# Editing a minibinder against a winged helix-turn-helix protein

The target was a winged helix-turn-helix domain-containing protein from Pseudomonadota.

Target sequence: MPNASYQPSMALREHMLNGERVSLLEAMLLFGVQNPNAEFDRIKKDGFLIKSDRVPMAKILRRINEYAVCKPPEQLPIREIQMTEYWISR

Starting 92-residue binder: GLEELLERMKAKAREMAKGYKYVTDAQLEIILWILELGVNIFKRKDKLLEEEGIEPQSEEDIEKVLDSVLIYLFKEFEEFNKKKLAAEELNQ

This is the structural model for those sequences.
């Protein structure tokens, strides 16, 4: 019998508090968070500043792929598509 | 299990693609690959959590997360394509 239940929003918050950048896709796939923006809002209400930047989707997929060991399809336009990554400002 | 969920989500993604005028076949391939990637990650996470005595997310919760992923990706890709087409029209 498990002693505890996995808490997606807490795992995401801890990751970001350690200074790591995260995209919405990573929050959902790596941490299992259904609505990452709701957690970002809670972090802001707790007095933290969240910054963001646009990055190529390829950067985000490479970061995710470290966990899955899967090769993305070669002919997909992942370098052209931009996505946002977020982090808590120090 | 999660393999059956993956096939349901792929079918859902293919059905959703019919409703997005600007999402390309290449972009659908990305979405399908991301679903496969996501399920693989959840399988590994479930195993690790169970080994640590931590109850993992239910399959129902995982399905809701994958639904959010699909909505996000289709919206992002459609908006990207709309902006790209508008920019190309201005340059003609």
């Amino acid at each position: 019998m498990p002693n505890a239940s996995y808490q997606p929003s807490m795992a995401l918050r801890e990751h970001m508090l350690n200074g790591e950048r995260v995209s919405l896709l990573e929050a959902m796939l790596l941490f299992g968070v259904q609505n990452p923006n709701a957690e970002f809002d809670r972090i802001k209400k707790d007095g933290f500043l969240i910054k963001s930047d646009r990055v190529p989707m390829a950067k985000i997929l490479r970061r995710i792929n470290e966990y899955a060991v899967c090769k993305p399809p070669e002919q997909l336009p992942i370098r052209e598509i931009q996505m946002t990554e977020y982090w808590i400002s120090r | 299990g999660l393999e059956e969920l993956l096939e349901r989500m792929k079918a859902k993604a293919r059905e959703m693609a019919k409703g997005y005028k600007y999402v390309t076949d290449a972009q659908l391939e990305i979405i399908l690959w991301i679903l496969e990637l996501g399920v693989n990650i959840f399988k590994r996470k479930d195993k690790l959590l169970e080994e640590e005595g931590i109850e993992p997310q239910s399959e129902e919760d995982i399905e809701k997360v994958l639904d959010s992923v699909l909505i996000y990706l289709f919206k992002e890709f459609e908006e990207f394509n709309k902006k790209k087409l508008a920019a190309e029209e201005l340059n003609q």

All structures and binding outcomes here were computed, and none was checked by experiment.

## E3->D

Binder E3, in the first helix, made no lasting contact with the target. E3->D was predicted to preserve the starting design's affinity. The shorter acid also stayed clear of the interface, so the start remained the current lead.

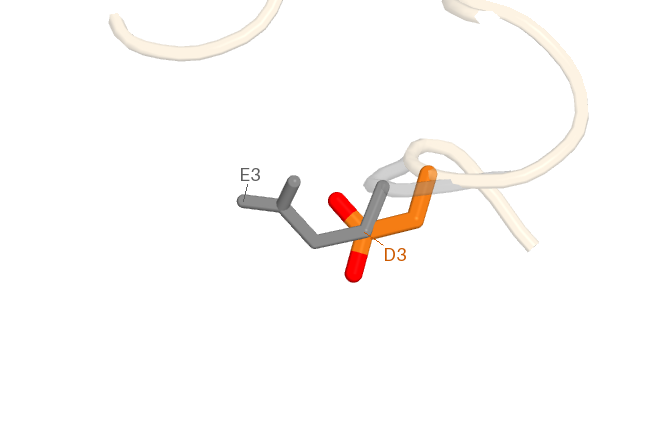
E3->D, with no target residue near enough to draw; close-ups show old side chains in gray, new ones in orange and target residues in blue. These views use one predicted model apiece and draw its polar contacts as dashes; the text follows the consensus of the predictions, so the two can differ.

## V69->I

Binder V69, in the third helix, lay against target M28 and L29. V69->I did not move predicted binding. Isoleucine kept both partners, suggesting room for an extra carbon but no net benefit from it.

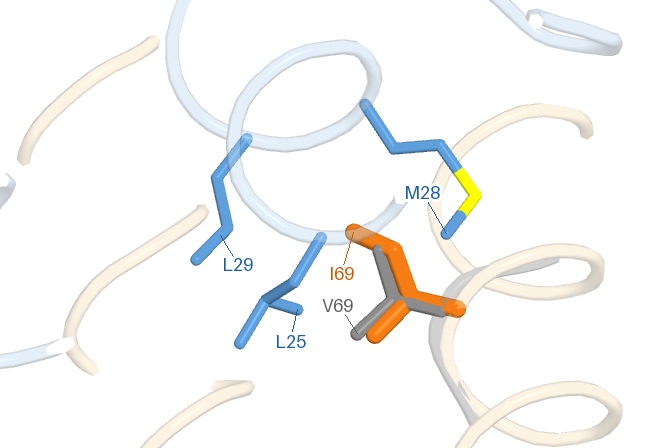
V69->I with target L25, M28 and L29.

## V65->A

A turn earlier, binder V65 touched target M28, G32 and Q34. When V65->A was introduced, modeled binding was essentially unchanged. Alanine retained only G32, but binder S68 now reached target M28, perhaps compensating.

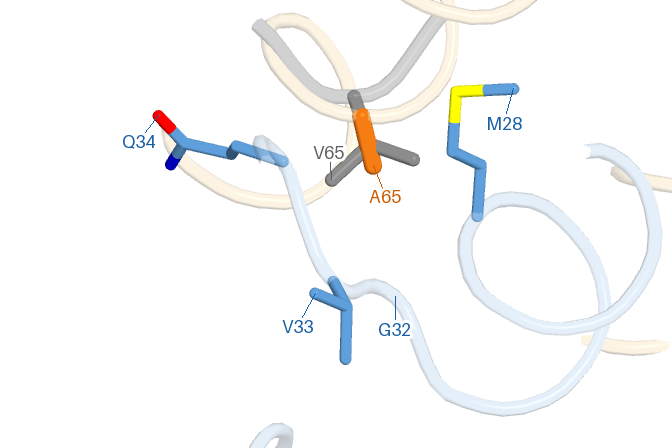
V65->A with target M28, G32, V33 and Q34.

## Q27->N and F77->V

Binder Q27, in the second helix, grazed target I81, while binder F77, in the third, rested on target M57 and I81. The model suggested that Q27->N with F77->V did not change binding. Asparagine brushed target P77, and valine only just reached I81. New contacts from binder L73 to target L25 and binder E76 to target M83 may have offset the missing ring.

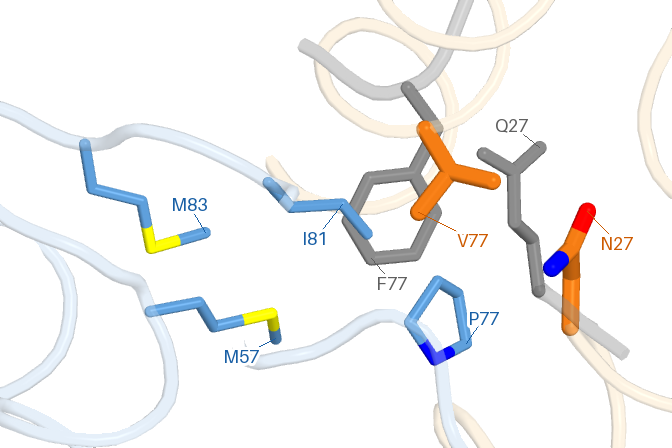
F77->V and Q27->N with target M57, P77, I81 and M83.

## E29->Y and I34->D

In the second helix, binder E29 skimmed target L76, and binder I34 sat against target L25 and L61. E29->Y with I34->D was predicted to preserve affinity. Tyrosine settled onto target P73 and L76, while aspartate made only glancing contacts. An acid is usually costly among leucines, so a gain and a loss may have canceled.

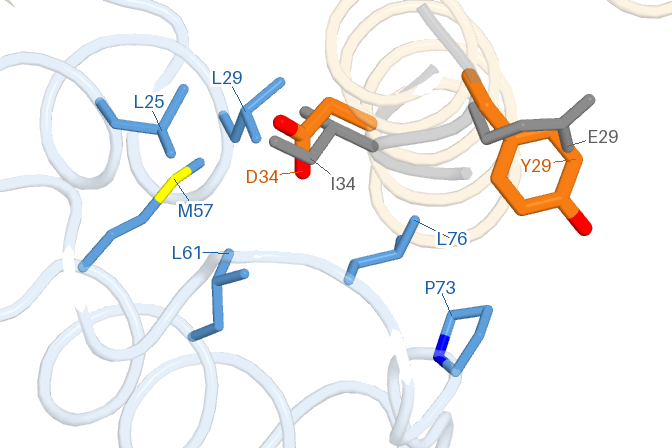
I34->D and E29->Y with target L25, L29, M57, L61, P73 and L76.

## E76->I and F80->H

In the third helix, binder E76 lightly touched target R54 and Q82, and binder F80 lay on target E80 and I81. E76->I with F80->H improved predicted binding, and this mutant became the current lead.

Isoleucine grazed target I81, histidine kept both of the phenylalanine's partners, and binder V69 took over target L25 from binder I34. A polar ring may suit a site shared by an acid and a hydrophobe, and removing E76 may have eased repulsion from target E80. The contacts changed too little to explain the gain, and neither edit was tested alone.

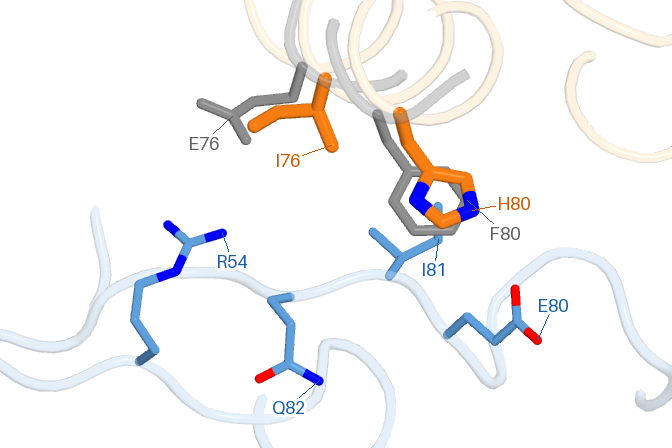
F80->H and E76->I with target R54, E80, I81 and Q82.

## K45->I and H80->N

Binder K45, in the second helix, leaned on target Y6 and hydrogen-bonded to the backbone of target L30 and F31. Binder H80 touched target E80 and I81. When K45->I and H80->N entered the current lead, predicted binding weakened, and both were dropped.

Isoleucine touched only target L30, and asparagine only target I81. Losing an amine that can satisfy backbone carbonyls was a plausible cause, but so was losing the ring at position 80.

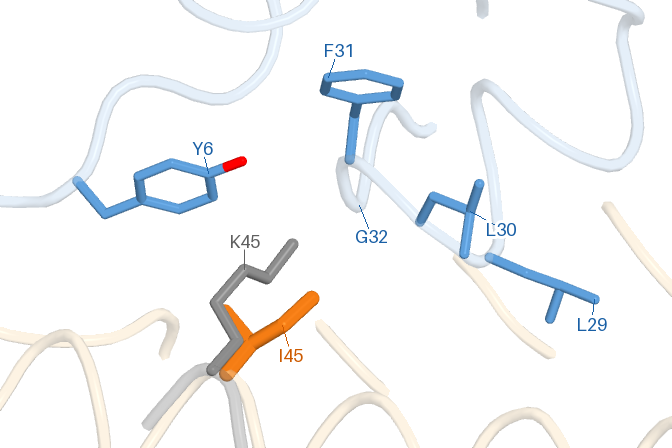
K45->I with target Y6, L29, L30, F31 and G32.

## I30->L

Binder I30, in the second helix, contacted target P77 and I78. The modeled complex suggested that I30->L left binding as it was. Leucine kept I78 and traded P77 for target M57 and L76, so this hydrophobic patch seemed to accept either shape.

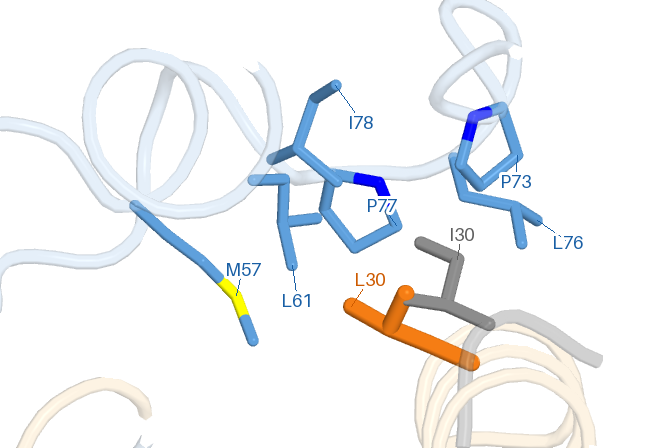
I30->L with target M57, L61, P73, L76, P77 and I78.

## E55->K

Binder E55, in the loop between the second and third helices, touched target S5 and formed backbone-to-backbone hydrogen bonds with target A4 and Y6. E55->K was predicted to maintain the current lead's affinity. Lysine kept all of these, as one would expect if the main chain did the work regardless of charge.

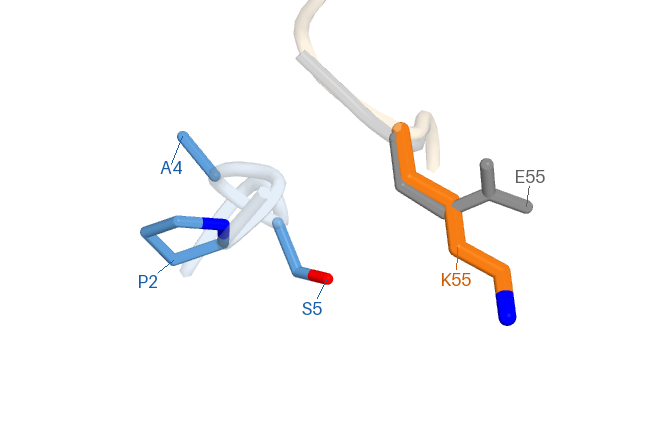
E55->K with target P2, A4 and S5.

## E55->P

The same E55, paired with the backbone of target A4 and Y6, was next replaced by proline. E55->P did not shift predicted binding. Proline has no amide hydrogen to donate, and the A4 bond disappeared along with the S5 contact. The Y6 bond survived, so the full pairing was apparently dispensable.

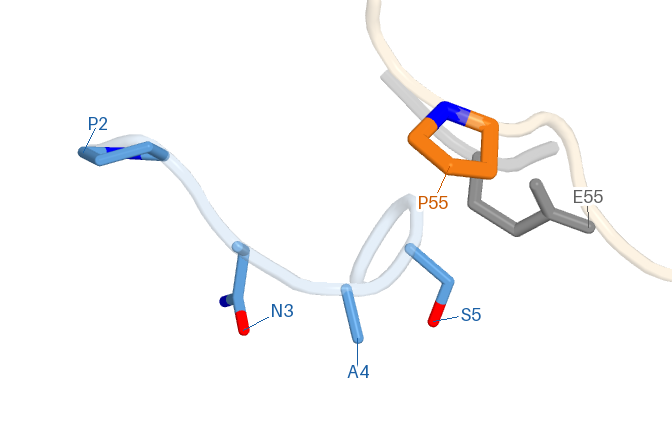
E55->P with target P2, N3, A4 and S5.

## I41->R

Binder I41, in the second helix, sat against target L30 and A68. With I41->R in the current lead, modeled binding was about the same. Arginine kept target L30 and reached Y67 instead of A68, its aliphatic stem probably standing in for isoleucine.

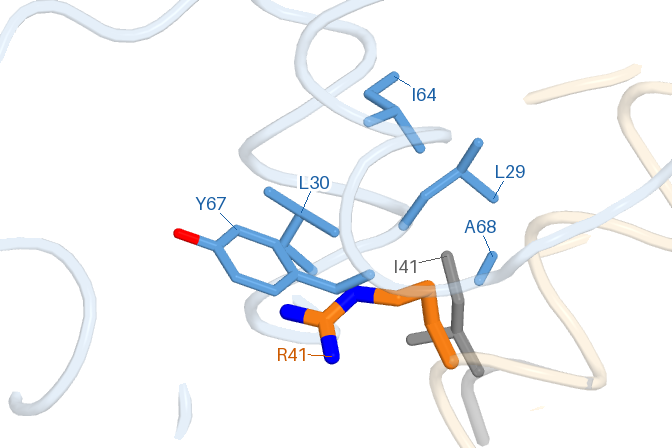
I41->R with target L29, L30, I64, Y67 and A68.

## P56->A

Binder P56, in the loop, only brushed target Y6. The model indicated that P56->A did not change binding. Alanine had no persistent partner, suggesting that neither that contact nor proline's rigidity mattered much.

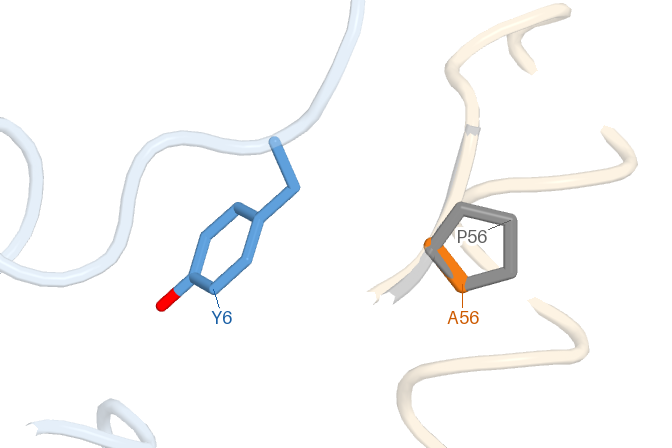
P56->A with target Y6.

## F42->Y

Binder F42, in the second helix, covered target G32. F42->Y was predicted to preserve affinity. Tyrosine kept G32, reached target L29 and hydrogen-bonded to the backbone of target M28. Binder K45 meanwhile lost its bond to target F31, which may have canceled the benefit.

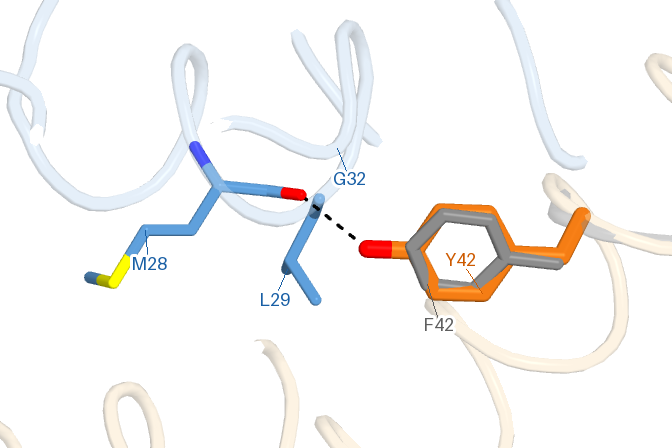
F42->Y with target M28, L29 and G32.

## L37->Y and V69->N

Binder L37, in the second helix, nestled against target I64, A68 and C70, while binder V69 touched target L25, M28 and L29. L37->Y with V69->N impaired predicted binding, and neither was kept.

Tyrosine retained the leucine's partners and added contact and hydrogen bonds with target N65, whereas asparagine held only target M28. A polar amide on a hydrophobic patch that had accepted valine and isoleucine was the likelier problem, though a cost from the bulky tyrosine could not be excluded.

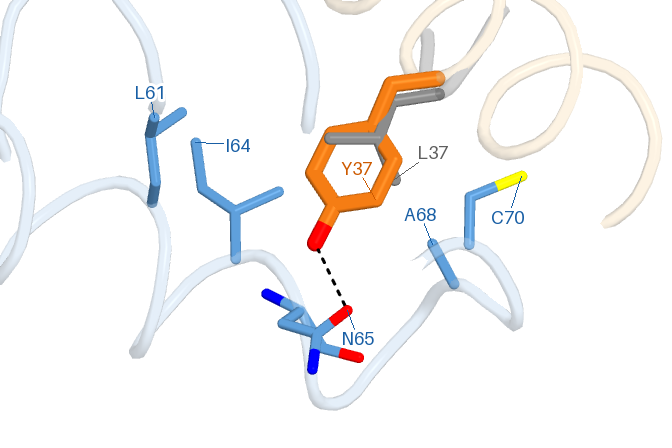
L37->Y with target L61, I64, N65, A68 and C70.

## E55->N and K64->I

Binder E55 paired with target A4 and Y6 and touched S5, and binder K64, in the third helix, lay against target Q34. When E55->N and K64->I were introduced, predicted binding was essentially unchanged. Both new residues kept the old contacts, suggesting that neither charge was needed.

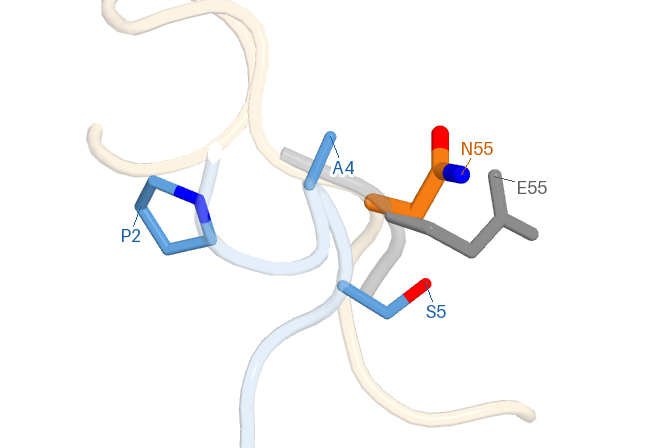
E55->N with target P2, A4 and S5.

## Y72->F

Binder Y72, in the third helix, rested on target L24, M28 and M83. The modeled complex suggested that Y72->F neither tightened nor loosened binding. Phenylalanine kept those partners and added target L25, so the hydroxyl appeared unnecessary on this greasy surface.

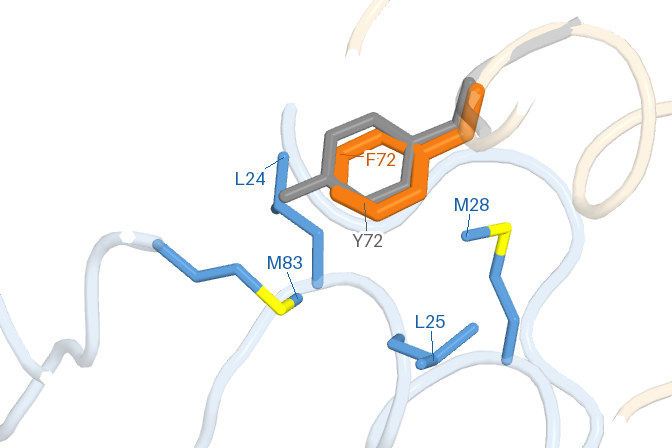
Y72->F with target L24, L25, M28 and M83.

## I30->V and Q57->A

Binder I30 touched target P77 and I78. Binder Q57, in the loop, contacted target Y6, P8 and G32 and hydrogen-bonded to the G32 backbone. I30->V with Q57->A was predicted to preserve affinity. Valine kept its patch and added target L76, while alanine lost everything glutamine had held. The contacts did not clearly explain why that loss was tolerated.

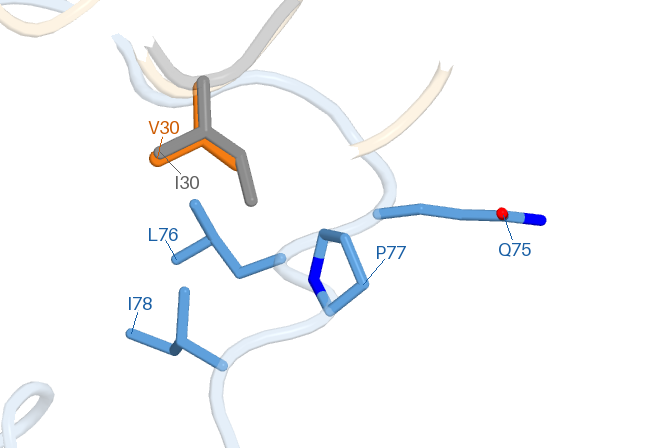
I30->V with target Q75, L76, P77 and I78.

## L37->M

Binder L37 contacted target I64, A68 and C70. L37->M improved predicted binding, and this mutant became the current lead.

Methionine kept those partners and reached target N65. On either side, binder W33 gained a hydrogen bond to the backbone of target C70 and a contact with target L76, and binder N40 bonded to the backbone of target A68. Tyrosine had also reached N65, so that contact may not have been the key. More likely, the flexible, unbranched side chain let the second helix seat better where the target helix runs into a loop.

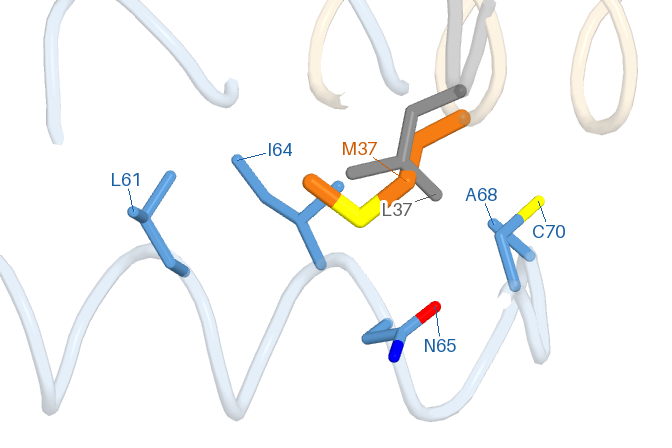
L37->M with target L61, I64, N65, A68 and C70.

## I30->L and F77->A

In the current lead, binder I30 touched target L76 and P77, and binder F77 lay on target M57, I78 and I81. When I30->L and F77->A were introduced, predicted binding weakened, and both were discarded.

Leucine contacted target M57, L76 and I78, but alanine held nothing steadily. Binder W33 also lost target L76 and its bonds to the backbone of target C70 and K71. Because I30->L had been neutral in an earlier lead, F77->A was the stronger suspect. Valine had been tolerated at 77 alongside Q27->N, so the site may need some hydrophobic bulk without requiring a ring.

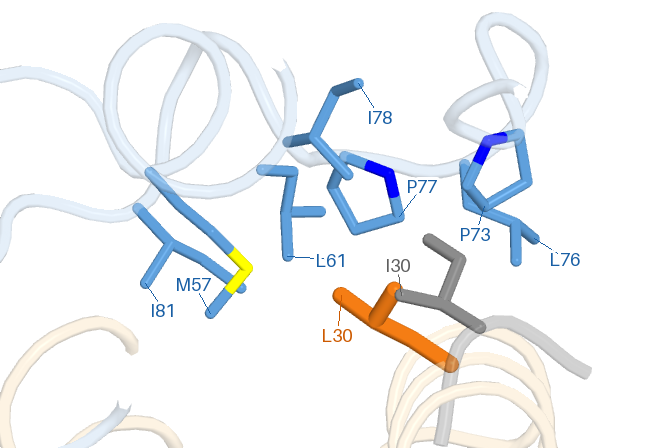
I30->L with target M57, L61, P73, L76, P77, I78 and I81.

## The resulting design

The best design carried L37->M, E76->I and F80->H. Its predicted binding was far better than the start's, and its interface was modeled with confidence.

Final sequence: GLEELLERMKAKAREMAKGYKYVTDAQLEIILWILEMGVNIFKRKDKLLEEEGIEPQSEEDIEKVLDSVLIYLFKIFEEHNKKKLAAEELNQ

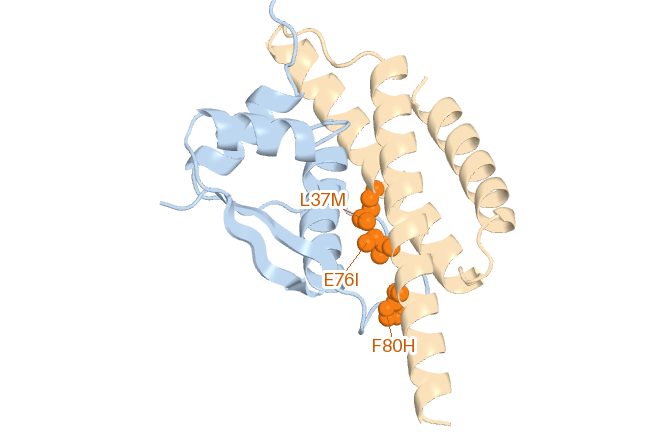
The final complex, with the target in pale blue, the binder in pale orange and side chains that differ from the start as orange spheres.

## What the predictions favored

The predictions favored two largely hydrophobic helical faces edged with hydrogen bonds to the target's backbone. In the binder's second helix, methionine was preferred to leucine at 37, against target I64, N65, A68 and C70. Binder W33, never edited, lay along target C70 to P73, and position 30 accepted isoleucine, leucine or valine. Binder K45, anchored at target Y6 and L30, appeared worth keeping.

In the binder's third helix, the models favored valine or isoleucine at 69 and an aromatic ring at 72, both over the hydrophobic patch around target M28. They also favored hydrophobic bulk at 77 and the pairing of I76 with H80, near target I81. The binder's loop at 55 to 57 was permissive, and at 55 the contact was mainly through the backbone.

The edits to avoid, each implicated only as part of a pair, were K45->I, H80->N, V69->N and F77->A, with L37->Y also in doubt. Extra hydrogen bonds did not by themselves ensure better predicted binding.